Researcher: The target is a hemerythrin domain-containing protein from Pseudomonadota: MSQISQYMTQDHRACDERFASAEEAVSTQDWESAAVQFEGFQQAMERHLGMEEETLFPEFEQATGNTMGPTQMMRMEHEQMRDLIRQLAAALHAQDVDTYLGVSETLLIMMQQHNVKEEQILYPMTDQALGGTDVLDRMQQR

The starting binder is a nanobody, numbered sequentially along its chain: DVQLQESGGGLVQAGGSLRLSCAASGSISNFLMMGWWRQAPGKEREFVARIRRDGSTKLADSVKGRFTISIDSAENTLALQMNRLKPEDTAVYYCFARSKRMYWGQGTQVTVSS

Predicted structure:
Amino acid sequence: MSQISQYMTQDHRACDERFASAEEAVSTQDWESAAVQFEGFQQAMERHLGMEEETLFPEFEQATGNTMGPTQMMRMEHEQMRDLIRQLAAALHAQDVDTYLGVSETLLIMMQQHNVKEEQILYPMTDQALGGTDVLDRMQQR
Amino acid sequence: DVQLQESGGGLVQAGGSLRLSCAASGSISNFLMMGWWRQAPGKEREFVARIRRDGSTKLADSVKGRFTISIDSAENTLALQMNRLKPEDTAVYYCFARSKRMYWGQGTQVTVSS
């Protein structure tokens, strides 16, 4: 397993854990913890998406000459996930457990489908195209 | 730390039934939810069904009315009853469980012949 795939896949798991922690706090109506855990999830997701959108995807597109392929699809899915995260934030603010858990299930499904495509297809392609570059180091410094 | 093992897959003719089971190494009452995903050859993995700790269920539109998800607390297993199977139900079926982390089984093949 190359360094880009390994690092980014591990970051997916870290985001998954923060997502689950926020959902559990909401499900038990521990609103003080829910606010803290959701902020942690939101920050972890924005860091992850930022590494991809600001560094990984542009470098892959430049190295391969492909700007209309898999990275454009991933950017579109990122915006869909951000919309769901905004809906979670609104439900959290309203202390609306049912809406939060419903939107959370939709996001869970989308994240798992998205992450599988990256882990099984895109990240291996980035390992091939960007191996030996400083791309990983630059993402880690973000 | 949590291990999930699917069973009950196999070959069945269209219109037939199968019952999948998923055994967990820890108590299933500790999960927030459990469920099933599937992946057909050449397709993206798709959601099938889940059941929450409070017993509420959700099924994908493509399987509503044909599939039923349940928990057998005495056997510590998750089940998926699949009725009126169609060739498009052919896939590898994965059990999942969610707590602080997502856990996945190894998958069991379901093949529906016409």
């Amino acid at each position: 397993m190359s360094q880009i795939s390994q690092y980014m896949t591990q970051d997916h798991r870290a985001c998954d854990e923060r997502f689950a922690s926020a959902e559990e706090a909401v499900s038990t109506q521990d609103w003080e913890s829910a606010a803290v855990q959701f902020e942690g999830f939101q920050q972890a997701m924005e860091r992850h998406l930022g590494m991809e959108e600001e560094t990984l995807f542009p470098e892959f597109e430049q190295a391969t000459g492909n700007t209309m392929g898999p990275t454009q699809m991933m950017r579109m899915e990122h915006e869909q996930m951000r919309d769901l995260i905004r809906q979670l934030a609104a439900a959290l603010h309203a202390q609306d457990v049912d809406t939060y858990l419903g939107v959370s299930e939709t996001l869970l499904i989308m994240m798992q489908q998205h992450n599988v495509k990256e882990e099984q297809i895109l990240y291996p392609m980035t390992d091939q195209a960007l191996g030996g570059t400083d791309v990983l180091d630059r993402m880690q410094q973000r | 730390d949590v291990q999930l093992q699917e069973s009950g897959g196999g070959l069945v003719q269209a219109g037939g039934s199968l019952r999948l089971s998923c055994a967990a190494s820890g108590s299933i009452s500790n999960f927030l939810m459990m469920g099933w995903w599937r992946q057909a050859p050449g397709k993206e993995r798709e959601f099938v069904a889940r059941i929450r700790r409070d017993g509420s269920t959700k099924l994908a539109d493509s399987v509503k009315g044909r599939f039923t998800i349940s928990i057998d607390s005495a056997e510590n297993t998750l089940a998926l009853q699949m009725n009126r199977l169609k060739p498009e139900d052919t896939a590898v079926y994965y059990c999942f469980a969610r707590s602080k982390r997502m856990y996945w089984g190894q998958g069991t093949q379901v093949t529906v012949s016409s």

Modeller: Each binding outcome is computed from a predicted structure's interface, and neither is measured.

Researcher: Binder S99, in CDR3, only grazes target A20. Does S99A undermine what the starting design does well?

Modeller: No, it is predicted to keep pace. Alanine grazes A20 too, so the hydroxyl seems dispensable. The starting design remains the current lead.

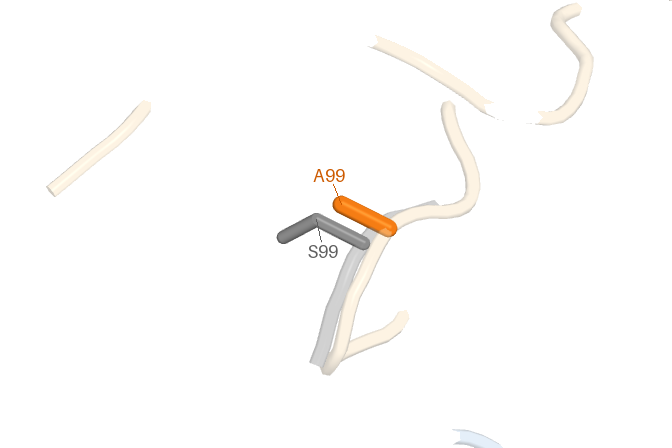
Binder swap S99A, with the old side chain gray and the new one orange; target residues, blue in close-ups, are too distant to appear here. Dashes in these pictures mark polar contacts in a single prediction; the text counts only contacts that most of the models share.

Researcher: Binder R50 in CDR2 and R101 in CDR3 form salt bridges with target E105 and E17, respectively. Could R50A with R101T give a tighter hold?

Modeller: No, the predicted hold is looser. No reliable pose emerges. Losing those charge pairs is a plausible cause, though neither swap is isolated.

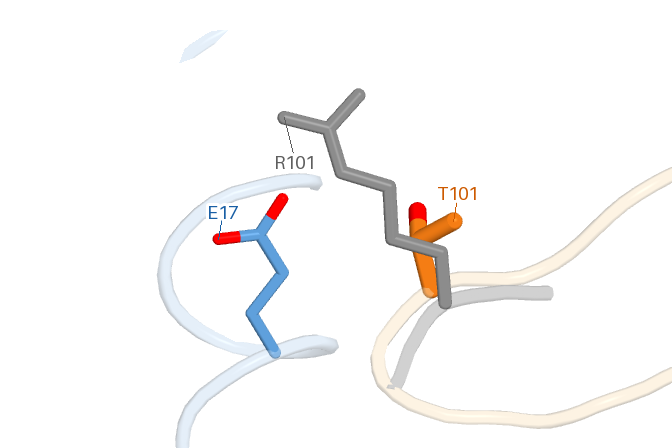
R101T beside target E17.

Researcher: At those same arginines, does R50Y with R101V bind less or more avidly than the current lead?

Modeller: Less avidly, by prediction. Its placement is uncertain, but an aromatic ring and a branched hydrocarbon apparently cannot replace the pair of positive charges.

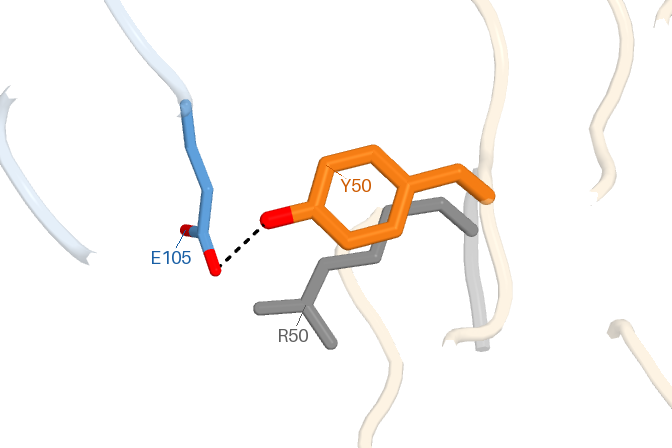
R50Y beside target E105.

Researcher: Binder R98, in CDR3, lies against target F19, A20 and L108 and pairs with E23. Would R98G bind any differently?

Modeller: Yes, far more weakly in the model. It has no dependable pose. Glycine removes the whole side chain, probably costing both packing and the salt bridge.

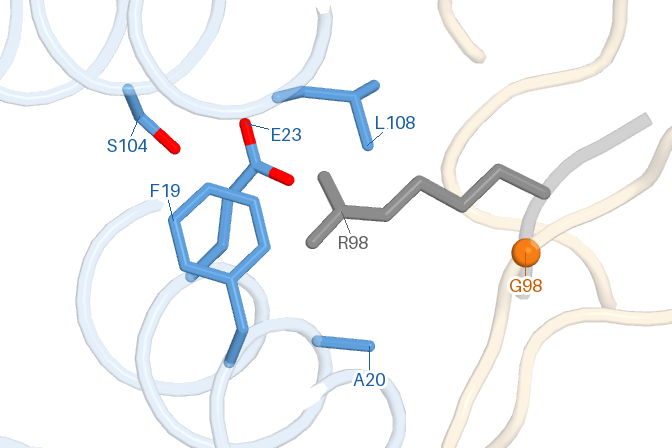
R98G among target F19, A20, E23 and L108.

Researcher: Binder R52, in CDR2, also bridges to target E105. Does R52L undermine the current lead?

Modeller: Yes, predicted binding falls sharply. The contacts are unresolved, but leucine's inability to pair with a carboxylate is a likely reason.

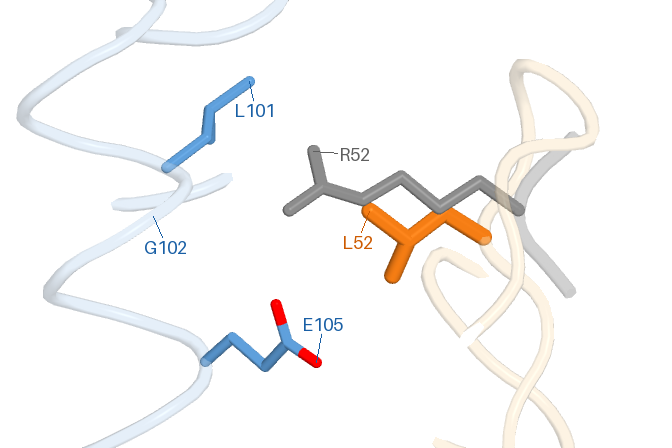
R52L near target L101, G102 and E105.

Researcher: Binder M102, in CDR3, rests on target L108. Could M102H, with R52T at the E105 bridge, tighten the hold?

Modeller: No, the modelled hold is far looser. No clear pose results. Losing R52 may be enough to explain it, leaving histidine's effect unknown.

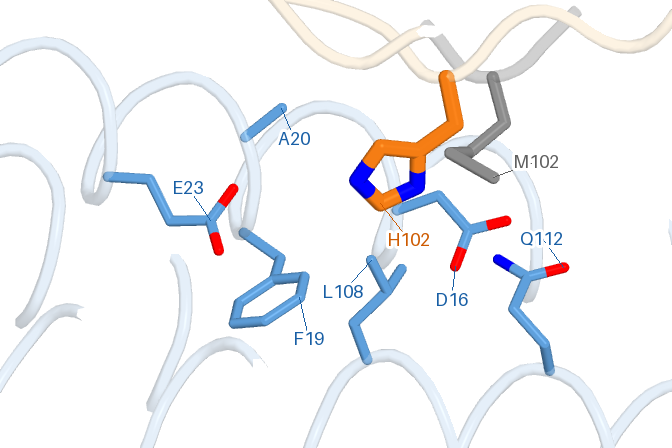
M102H with target D16, L108 and Q112.

Researcher: Take S99T, beside target A20, with M102F, at the L108 contact. Does that mutant bind less or more avidly?

Modeller: More avidly, by prediction, and it becomes the current lead. F102 covers target L108 and Q112, while T99 still skims A20. Binder K100 gains contact with A20 and a hydrogen bond to target S21, and binder E44 gains one to target Q113. The broad ring may fill this surface better, though the swaps share the credit.

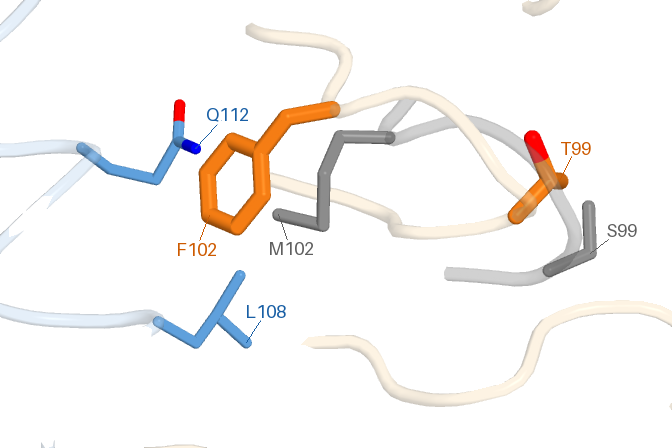
M102F and S99T with target L108 and Q112.

Researcher: Binder R52 pairs with target E105, while K58, also in CDR2, now just brushes target E105 and T106. Would R52G with K58S change binding?

Modeller: Yes, it is expected to be far weaker. The mutant cannot be placed reliably. As with leucine and threonine at 52, the missing arginine is the likely cause.

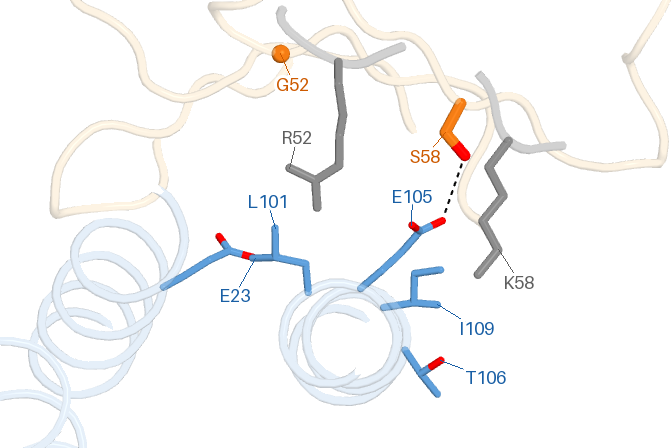
R52G and K58S with target L101, E105, T106 and I109.

Researcher: Binder K100, in CDR3, touches target E17 and A20 and hydrogen-bonds to S21. Does K100L undermine the current lead?

Modeller: Yes, severely, according to the prediction. No trustworthy pose is available. Leucine cannot make that hydrogen bond and may suit this polar patch poorly.

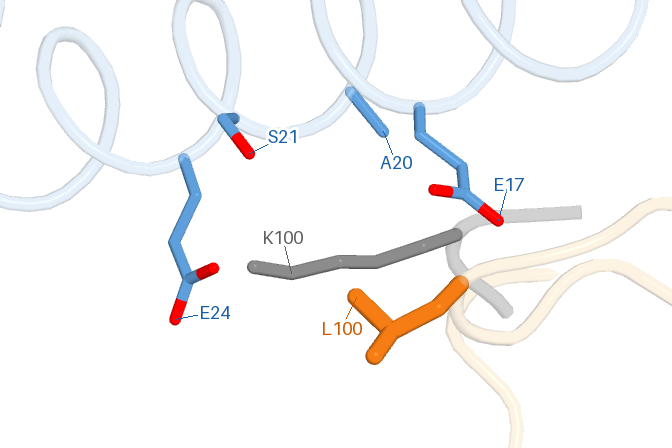
K100L with target E17, A20, S21 and E24.

Researcher: Binder T99 skims target A20, and F102 covers L108 and Q112. Could T99S with F102E give a tighter hold?

Modeller: Yes, a tighter predicted hold, making this the current lead. E102 hydrogen-bonds to Q112, and S99 grazes target A20 and E24. Binder L32 reaches target E23 and S27, and binder Q39 bonds to target Q120, although the E44 bond to Q113 goes. E102 also lies against the like-charged target D16, so the contacts explain the gain only partly.

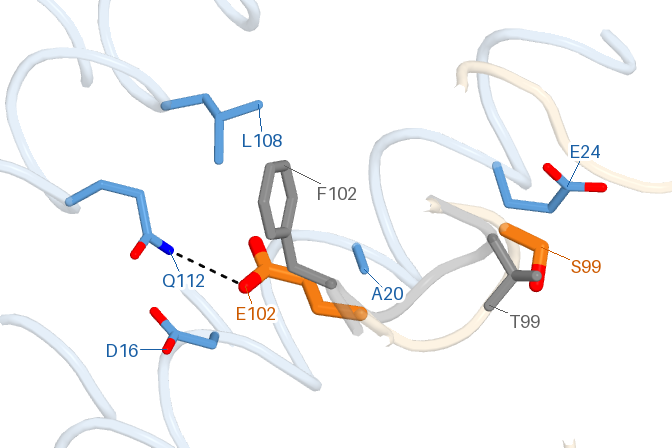
F102E and T99S with target D16, A20, E24, L108 and Q112.

Researcher: Binder R98 bridges to target E23 beside F19, A20 and L108, and E102 bonds to Q112. Does R98Y with E102F bind less or more avidly?

Modeller: Less avidly in the model. Y98 keeps A20 and L108 but loses F19, and a hydrogen bond replaces the E23 salt bridge. F102 meets L108 and Q112, while binder L32 leaves target E23 and S27. Tyrosine may fit this patch less well, but either swap could contribute.

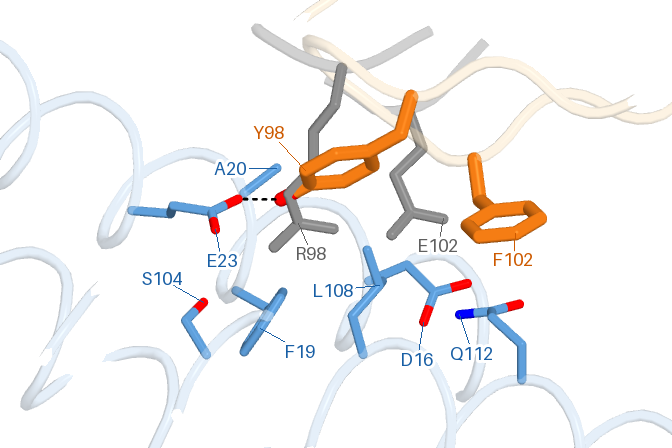
R98Y and E102F with target F19, A20, E23, L108 and Q112.

Researcher: Binder S99 lightly touches target A20 and E24. Would S99G bind any differently?

Modeller: Yes, more strongly by prediction, so it joins the current lead. Glycine makes the same faint contacts. Binder M33 settles against target E105, while binder E44 loses its bridge to target K117 and R98 leaves L108. Glycine's backbone freedom may help the loop sit better; its own contacts offer no explanation.

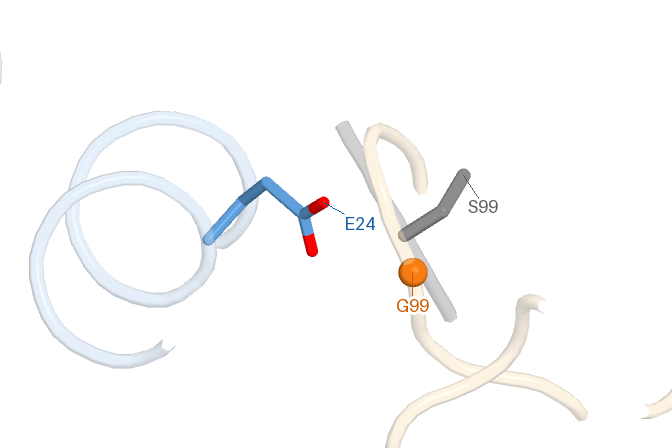
S99G beside target E24.

Researcher: Binder R98 now meets target F19, A20 and E23, and E102 meets D16 and Q112. Does R98W with E102F undermine the current lead?

Modeller: No, it is predicted to build on it, and both swaps carry forward. W98 spans target D16, F19, A20, E23 and L108, hydrogen-bonding to E23. F102 covers L108 and Q112, removing the like charge near D16. In the binder framework, E44 regains target Q113 and K117, and W104 meets target V116. Tryptophan probably fills the patch better than tyrosine, though that mutant also lacks G99.

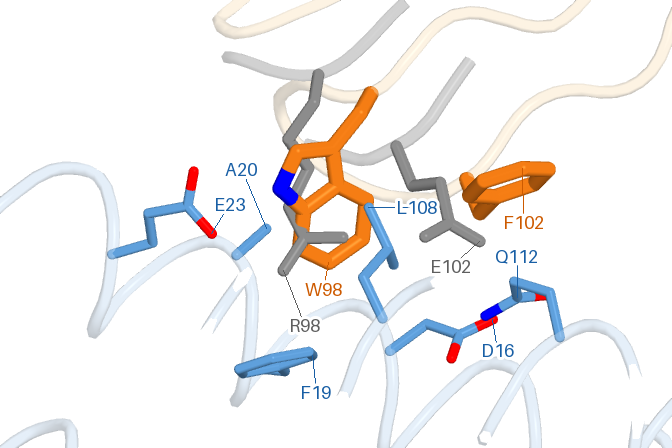
R98W and E102F with target D16, F19, A20, E23, L108 and Q112.

Researcher: Binder K100 now only brushes target D16, E17 and A20. Could K100Y tighten the hold?

Modeller: No, the predicted hold stays similar, and lysine is kept. Tyrosine rests against E17. The contrast with leucine may reflect tyrosine's polar hydroxyl, or this position's smaller role in the current lead.

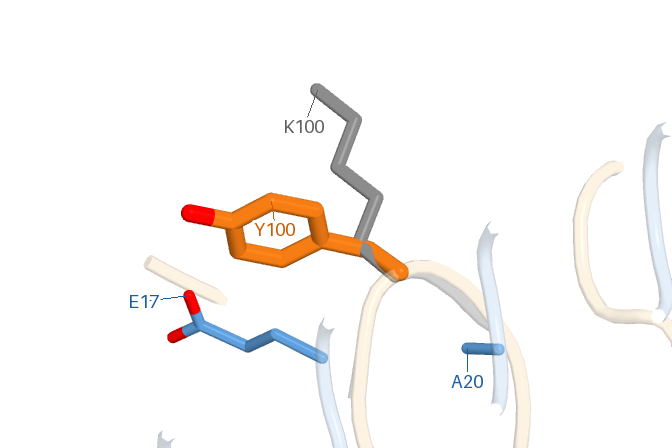
K100Y near target E17 and A20.

Researcher: Binder W98 covers the patch around target F19 and E23, and F102 touches L108 and Q112. Does reverting both, W98R with F102M, give less or more avid binding?

Modeller: Far less avid, as computed. Arginine restores the E23 salt bridge but misses target D16, and methionine reaches only L108. Binder M33, E44 and W104 also lose contacts. Together, the aromatic side chains seem worth more than that charge pair.

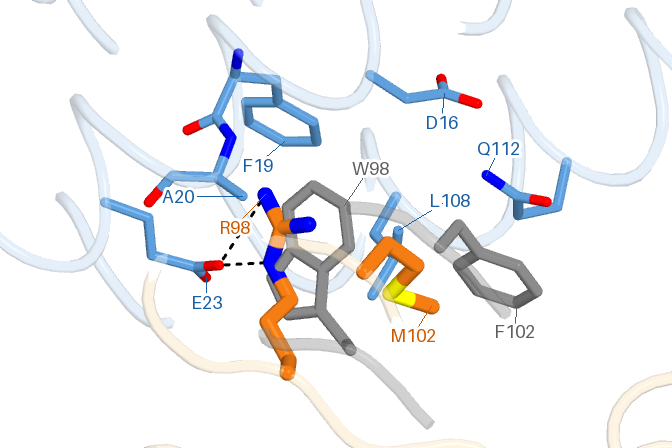
W98R and F102M with target D16, F19, E23, L108 and Q112.

Researcher: Binder L32, in CDR1, lies against target E23 and E24, and F102 against L108 and Q112. Would L32M with F102Y bind any differently?

Modeller: No, essentially no differently in the model, so the current lead stands. M32 adds target A20, and Y102 keeps phenylalanine's partners. Binder R45 gains a backbone hydrogen bond to target Q113, while W104 leaves V116. Both positions appear to accept similar side chains.

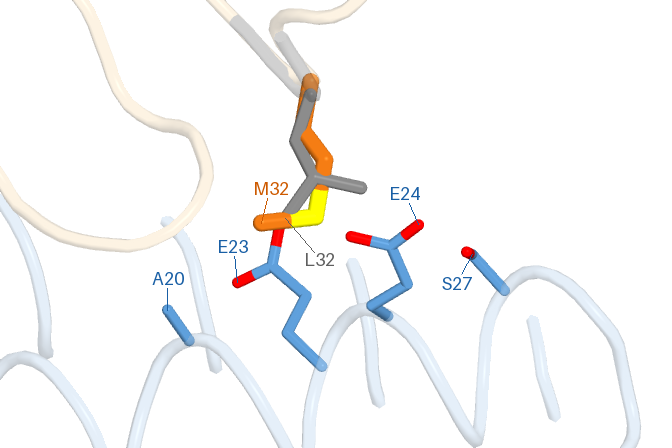
L32M near target A20, E23, E24 and S27.

Researcher: Binder R50 presses against target E105 and forms a salt bridge with it. Does R50K undermine the current lead?

Modeller: Yes, predicted binding drops steeply. Lysine keeps both interactions, but binder K58 loses its bridge to E105 and W98 its packing against target E23. Charge alone seems insufficient; arginine's reach and flat guanidinium group may help position the binder.

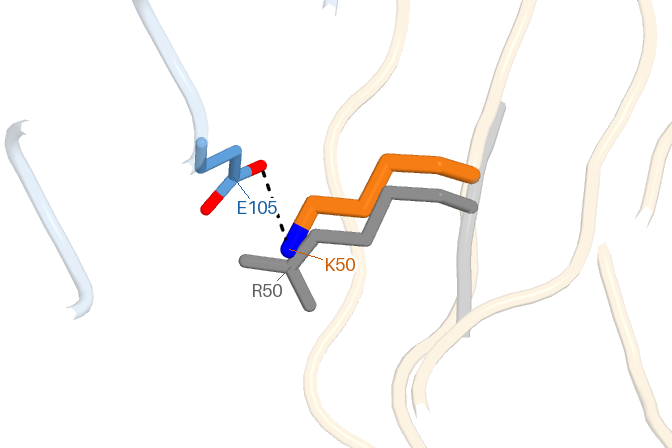
R50K beside target E105.

Researcher: Binder L32 touches target E23 and E24, and K58 bridges to E105. Could L32I with K58H give a tighter hold?

Modeller: No, the expected hold stays similar, and neither swap is kept. I32 retains only E23, and H58 hydrogen-bonds to E105. Binder R52 gains a salt bridge to E23 as W98 loses packing there, so gains and losses may balance.

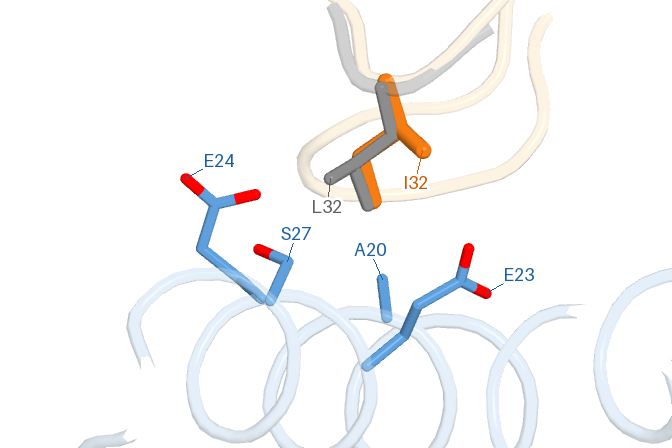
L32I near target A20, E23, E24 and S27.

Researcher: Which design is best overall?

Modeller: The one carrying R98W, S99G and M102F, predicted to bind far better than the start, with a confidently modelled interface: DVQLQESGGGLVQAGGSLRLSCAASGSISNFLMMGWWRQAPGKEREFVARIRRDGSTKLADSVKGRFTISIDSAENTLALQMNRLKPEDTAVYYCFAWGKRFYWGQGTQVTVSS

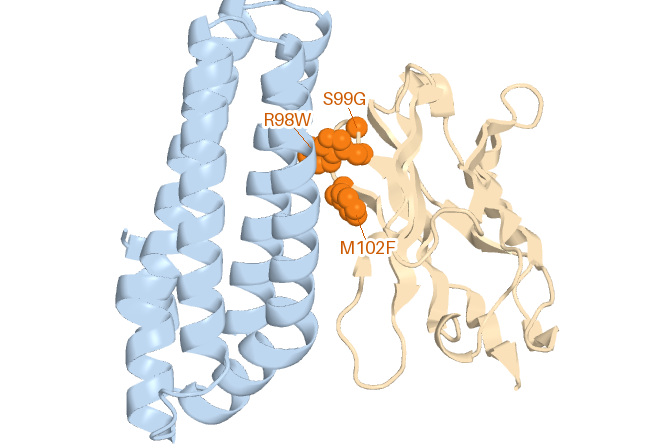
The final complex, with the target pale blue, the binder pale orange and side chains that differ from the start as orange spheres.

Researcher: What does this target want from a binder?

Modeller: The predictions favor positive charge facing its acidic helices, especially binder R50 and R52 at target E105. Binder K58 joins them, though histidine seems tolerated there, and binder R53 pairs with target E24.

In CDR3, they favor tryptophan at 98 across target F19, A20, E23 and L108, glycine at 99, and phenylalanine or tyrosine at 102 against L108 and Q112. Binder position 32 accepts several medium-sized nonpolar side chains. The framework contributes too, with binder W37 and F47 on target I109, E44 on K117, and W104 on V116, although no mutant probes these.

They disfavor replacing binder R52, changing R50 even to lysine, stripping the side chain from 98, or putting leucine at 100. Binder R101, facing target E17, is changed only alongside R50, so its own importance remains uncertain.